Biochemist: The target is a Myxococcota protein annotated as containing a bacterial CdiA-CT RNase A domain, and the binder is an antibody Fv, numbered sequentially along each chain.

Target: MTGLLHPQVTLAEPAVRLPPGTREAPDGSFVSGRGLRDSTDFIAKELGRRGIATQQIGPYRIRGTEITRFVSEQNTTPWLAIHVLRAGGKTLIFFVARPKA

Starting design: VH: EVQLQESGPSLVKPSQTLSLTCSVTGDSITKYYWSWIRKFPGNKLEYMGYISYNGNTNYHPSLKSRISITRDTSKNQYYLQLNSVTTEDTATYYCARMGFTYWGQGTSVTVSS VL: DIVLTQSPATLSVTPGDSVSLSCRASQSVESFLHWYQQKSHESPRLLIKYANRLLSGIPSRFSGSGSGTDFTLSINSVETEDFGMYFCQQDYDDPITFGGGTKLEIK

A model of the two together, with the target as the first chain:
């Protein structure tokens, strides 16, 4: 988990950058210093620049939390999805891991 | 297999609009990201922009005032329009899927009076 | 814009020689640096992604190294089919940019 941001750059395609100033929280999520919309746009542009095929689902609200999901359409991503959400006054970015084979 | 092919005029006069078509087979343009890239005389490559699977666009800042990338999903085609061309727009124009593993063959465009 | 400077502009070699092509970025691109080959009258062909990841189907005599600002494409024992143009490209930040190219030619 702690290797998702920078060491994943060495894991090859499709590594993604996070908004500058993003920091990892103890639960493995990433806290963005940008608002929800700006963070979602950053991830969308990053995916586009790298040509990573995703299906964007949302924004939608669950129990007061607004979330957008970028669900991978490629077997080659190390993640199933990227979630960008607002909770507790913070903008969080969360990578959903693939199950082990 | 994904294939891309450019088409359009080979000669355009200065101040006119250059219009090119990219025809895509082997996958839908409602998936992925679809770009235009050009190679100038002297072998300089320039990324121009893309249109995404949902129709959103991203353009090179130096071209933003003159470029338009559009699509027709029913024909599985996407298009380049470049307004107010000059001789400096003479180049080979490529369409390519972002990730740059799939390219068209390229089409040569000369801008000359 | 991130400027990629390739050197040398032209590299003349005999088949069997080993060569290194340089790409230098005007600011760090981390590992978001990719290498392409383009032969006459062909489209660019992706060789290496993320500085050092060789694509499937590319001969093992090609390799890449570097990170940050200084990158190298190496060809161990050049073959006759390797002559052509070589470009680096970054997608670290917008806009995506390409290097000016190195022409690899027969001596």

How does it sit?

Structural biologist: Every structure and binding verdict here comes from computation rather than experiment. The antibody covers a target helix and nearby loops. Heavy-chain tyrosines lie against the target's Leu47, Gly48, Gly51 and Ala53, and heavy-chain Met98 against its Arg49. The light chain meets the target's Arg17, Arg49 and Arg50 with aromatic and acidic residues, and also reaches its Glu13.

Biochemist: This design is the template until something beats it. Round one is light-chain Asp91→Tyr. The aspartate touches the target's Arg49 and holds its Arg50 by a salt bridge and a backbone hydrogen bond.

Structural biologist: The predicted effect is negative. Tyrosine makes backbone hydrogen bonds to both arginines and rests on Arg50, but that probably cannot replace the lost charge pairing.

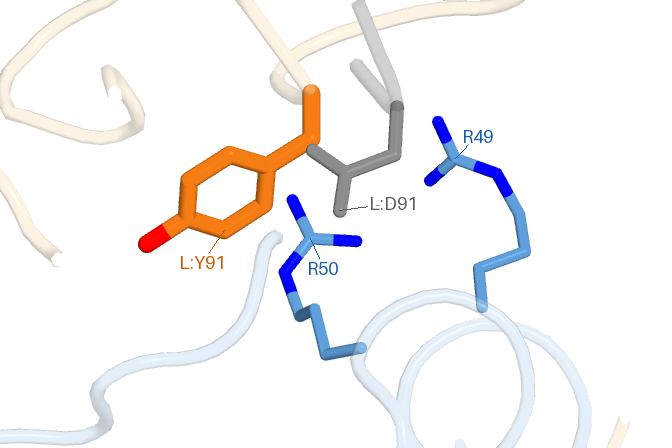
Light-chain Asp91→Tyr beside Arg49 and Arg50, with the old side chain gray, the new one orange and target residues blue. Each close-up shows one of several predicted models, with close polar atoms joined by dashes; the text counts only contacts that most of the models share.

Biochemist: Next is heavy-chain Tyr33→Asn / light-chain Ile96→Pro. The tyrosine covers the target's Leu47, Gly48 and Gly51, and the isoleucine its Arg49.

Structural biologist: Together they have a negative predicted effect. Asparagine keeps only Gly48, hydrogen-bonding to its backbone, and proline makes no lasting contact. Both surrender packing, so either could be responsible.

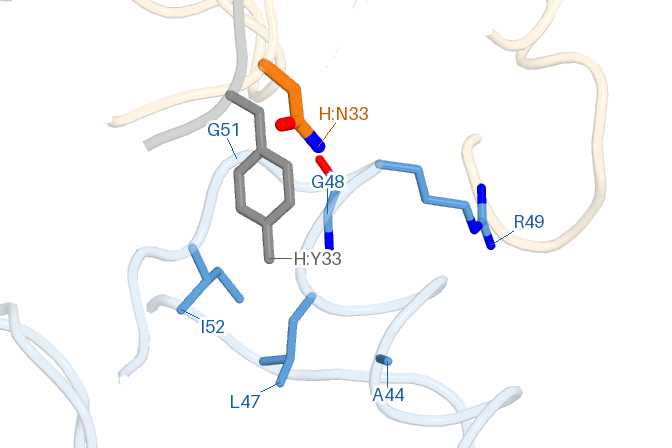
Heavy-chain Tyr33→Asn near the target's Leu47, Gly48 and Gly51.

Biochemist: What about light-chain Tyr92→Lys? The tyrosine lies against the target's Arg17, with a backbone hydrogen bond.

Structural biologist: Predicted binding is essentially unchanged. Lysine keeps both interactions, suggesting that the ring is dispensable. The template stays.

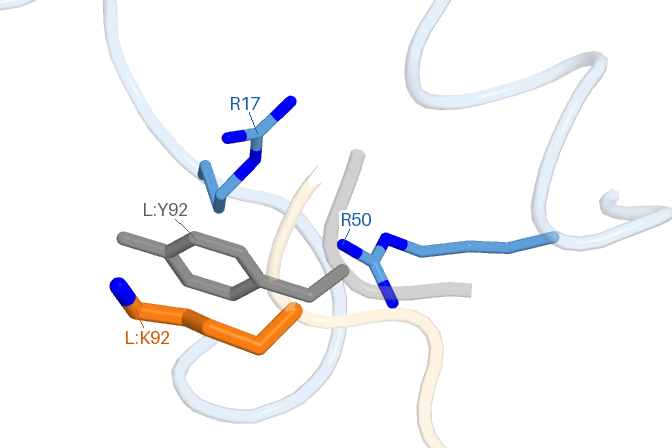
Light-chain Tyr92→Lys with the target's Arg17 and Arg50.

Biochemist: And heavy-chain Tyr50→Glu, where the ring rests on the target's Gly48?

Structural biologist: That swap comes out negative in the prediction. Glutamate gains a salt bridge to the target's Arg49, but the pose shifts. Glycine leaves the helix backbone exposed, and a broad ring may cover that surface better.

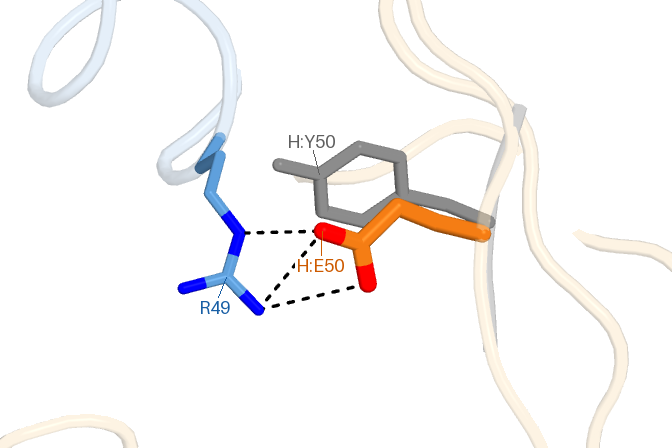
Heavy-chain Tyr50→Glu by the target's Arg49, with the old binder overlaid on the new pose.

Biochemist: Round five is heavy-chain Lys31→Arg / light-chain Glu30→Tyr. Neither old residue touches the target consistently.

Structural biologist: The predicted effect is positive, making this the template. Arginine pairs with the target's Glu73 and tyrosine meets its Val9. The pose shifts, and light-chain Phe32 and Tyr50 gain packing around the target's Ala15. The wider coverage may help, though neither swap can be credited alone.

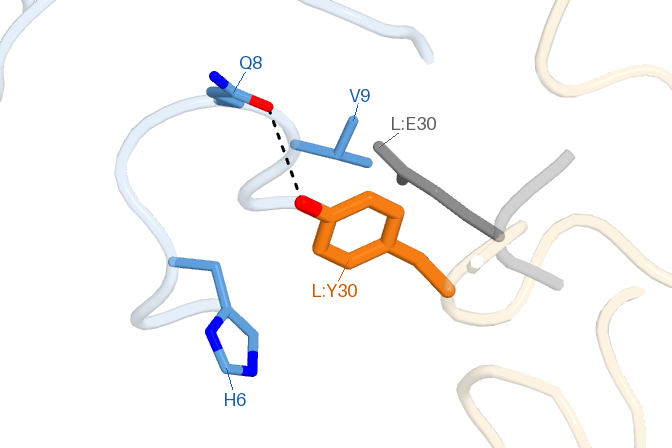
Light-chain Glu30→Tyr near the target's His6, Gln8 and Val9.

Biochemist: Then comes heavy-chain Tyr32→Met, at a residue lying on the target's Ala53.

Structural biologist: Here the computed effect is positive, and the swap joins the template. Methionine keeps Ala53 and adds the target's Gly51, perhaps because its flexible chain follows this loop of small residues more closely.

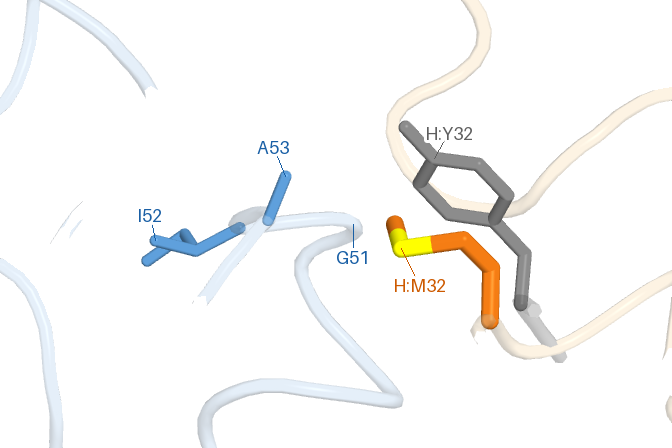
Heavy-chain Tyr32→Met against the target's Gly51, Ile52 and Ala53.

Biochemist: How does light-chain Phe32→Arg fare? The ring now contacts the target's Ala15, Val16 and Arg50.

Structural biologist: Its predicted effect is strongly negative. No reliable pose emerges, so new contacts cannot be described. Presumably a positive charge sits badly between nonpolar residues and the target's own arginines.

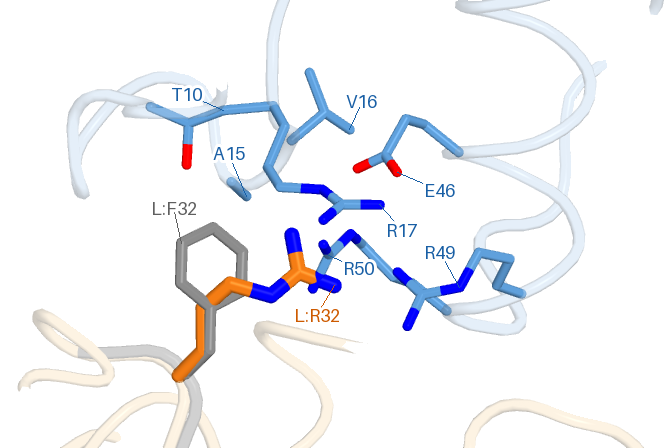
Light-chain Phe32→Arg overlaid on the earlier pose, near the target's Ala15, Val16, Arg17 and Arg50.

Biochemist: Now heavy-chain Tyr53→Asn / light-chain Tyr30→Ile. The first tyrosine only grazes the target's Ala44 and Gln56, while the second touches its Val9.

Structural biologist: The pair is positive for predicted binding and enters the template. Neither new residue has a stable contact, so the contacts leave the gain unexplained. Touching Val9 is apparently unnecessary.

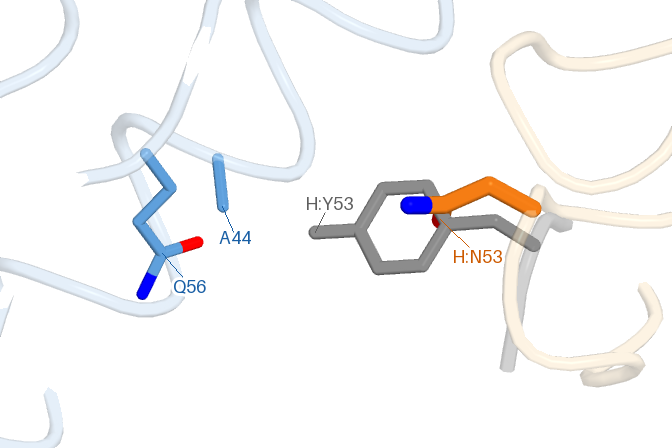
Heavy-chain Tyr53→Asn near the target's Ala44 and Gln56.

Biochemist: Round nine is light-chain Ile30→Tyr / Pro95→Asn, both at positions without regular target contact.

Structural biologist: The predicted effect is neutral, and the template stands. Neither replacement engages the target, consistent with peripheral positions. Nearby, light-chain Asp94 takes over from Asp93 in pairing with the target's Arg17.

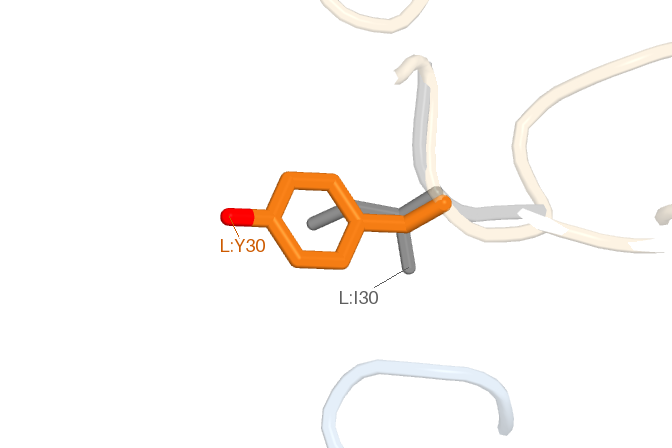
Light-chain Ile30→Tyr, with no target residue close enough to show.

Biochemist: What of heavy-chain Tyr33→Leu / light-chain Asp94→Glu? The tyrosine now covers the target's Gly48 and Arg49, and the aspartate forms salt bridges with its Lys45 and Arg49.

Structural biologist: The prediction shows a negative effect. Leucine retains only Gly48, and glutamate only Lys45. Both let go of Arg49, a plausible cause, although their shares cannot be separated.

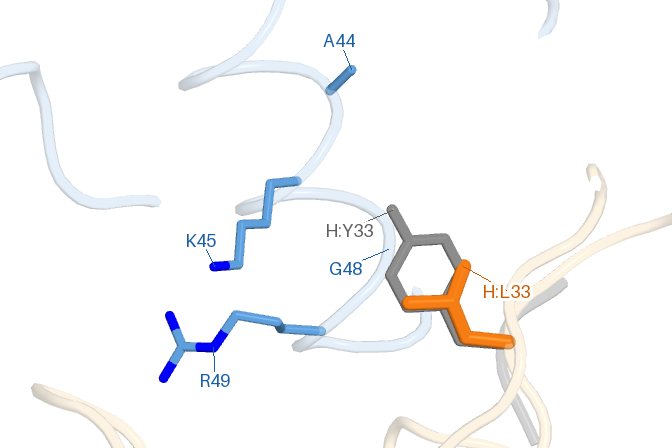
Heavy-chain Tyr33→Leu beside the target's Lys45, Gly48 and Arg49.

Biochemist: Next, heavy-chain Tyr33→Phe / Asn54→Lys. That is the same tyrosine on the target's Gly48 and Arg49, plus an asparagine with no persistent contact.

Structural biologist: Computed binding stays about level, so neither is kept. Phenylalanine lies on the target's Lys45 and Gly48, probably preserving enough helix coverage, while the lysine remains unengaged.

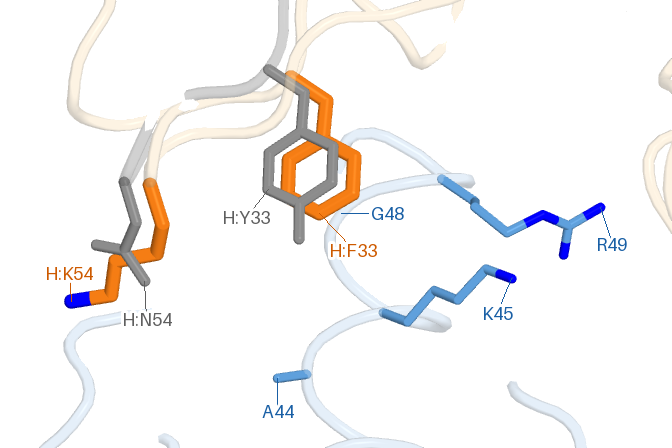
Heavy-chain Tyr33→Phe / Asn54→Lys, shown with the target's Lys45, Gly48 and Arg49.

Biochemist: And heavy-chain Tyr33→Phe alone, starting from those same contacts?

Structural biologist: Again the predicted effect is neutral. The ring trades the target's Arg49 for Lys45 and keeps Gly48, so the hydroxyl seems unnecessary. The template retains tyrosine.

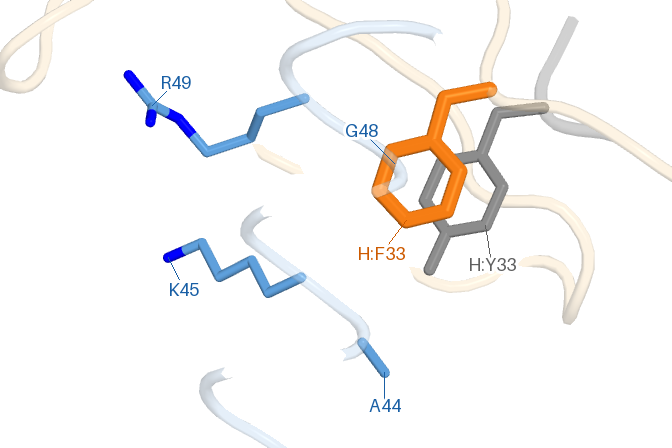
Heavy-chain Tyr33→Phe with the target's Ala44, Lys45, Gly48 and Arg49.

Biochemist: Round thirteen is heavy-chain Met32→Tyr / Tyr33→Phe. Methionine touches the target's Gly51 and Ala53, and tyrosine its Gly48 and Arg49.

Structural biologist: The predicted effect is negligible, leaving the template in place. Position 32 loses Gly51, while phenylalanine spans the target's Lys45, Gly48 and Arg49. One may offset the other, so methionine's advantage could depend on its neighbor.

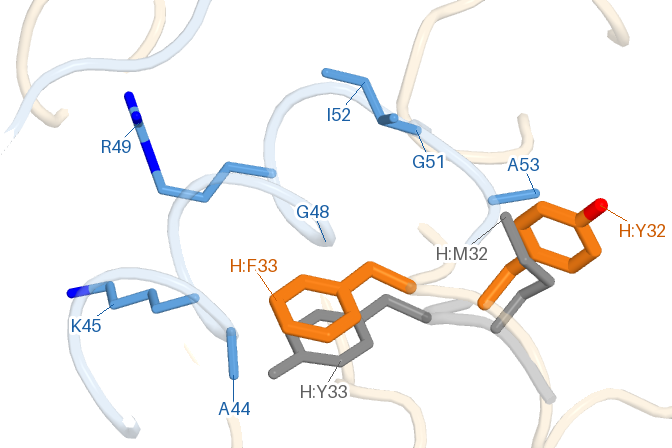
Heavy-chain Met32→Tyr / Tyr33→Phe along the target's Lys45, Gly48, Arg49, Gly51 and Ala53.

Biochemist: What happens with light-chain Lys49→Ser / Asp94→Gln? The framework lysine just brushes the target's Arg50, and the aspartate pairs with its Lys45 and Arg49.

Structural biologist: A large negative effect is predicted. Serine skims the target's Thr76, and glutamine hydrogen-bonds to the backbone of its Arg49. The pose moves, pulling heavy-chain Met98 off that arginine. Losing the salt bridges is a likely cause, but the framework swap may contribute.

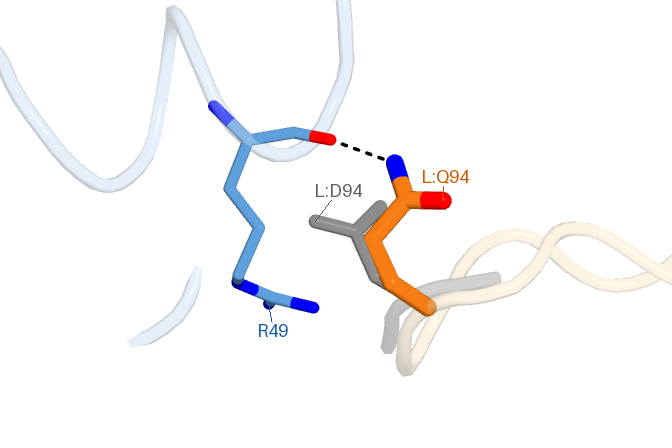
Light-chain Asp94→Gln by the target's Arg49, with the old binder overlaid on the new pose.

Biochemist: And light-chain Asp93→Ser, where the aspartate forms a salt bridge with the target's Arg17?

Structural biologist: That is neutral in the prediction and is not adopted. Serine only grazes the target's Arg17 and Arg49, so this salt bridge appears to contribute little.

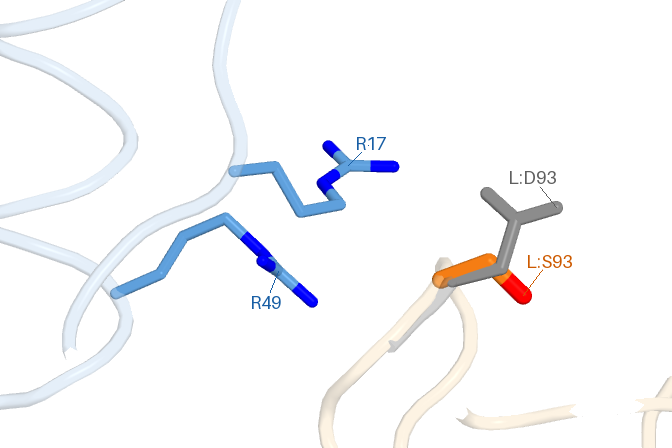
Light-chain Asp93→Ser near the target's Arg17 and Arg49, with the old binder overlaid on the new pose.

Biochemist: Which design is best overall?

Structural biologist: The template from round eight, carrying heavy-chain Lys31→Arg / Tyr32→Met / Tyr53→Asn and light-chain Glu30→Ile relative to the start. Its predicted binding is far better, and its interface is modelled with confidence.

Final design: VH: EVQLQESGPSLVKPSQTLSLTCSVTGDSITRMYWSWIRKFPGNKLEYMGYISNNGNTNYHPSLKSRISITRDTSKNQYYLQLNSVTTEDTATYYCARMGFTYWGQGTSVTVSS VL: DIVLTQSPATLSVTPGDSVSLSCRASQSVISFLHWYQQKSHESPRLLIKYANRLLSGIPSRFSGSGSGTDFTLSINSVETEDFGMYFCQQDYDDPITFGGGTKLEIK

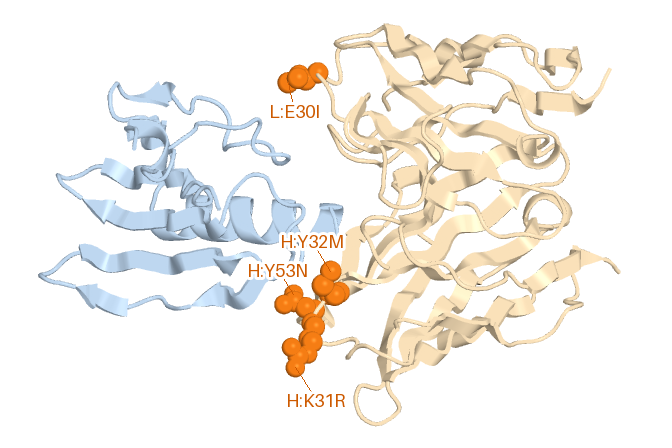
The final complex, with the target pale blue, the binder pale orange and side chains that differ from the start as orange spheres.

Biochemist: So what does this target want?

Structural biologist: The predictions favor acidic and aromatic residues around its basic patch. On the light chain, that means Asp91 against the target's Arg50, Phe32 across its Ala15, Val16, Arg17 and Arg50, and probably Asp94 between its Lys45 and Arg49. Light-chain Tyr50 and Arg53 hold the target's Ala15 and Glu13, though neither is varied here.

On the heavy chain, they favor Tyr50, probably a ring at position 33, and methionine at 32 over the target's Gly51 and Ala53, with the unvaried Met98 against its Arg49. Light-chain positions 30, 92 and 93 look tolerant.

They disfavor a positive charge at light-chain 32, removing the acid at light-chain 91 or probably 94, and trading the ring of heavy-chain Tyr50 for an acid, even one that gains a salt bridge.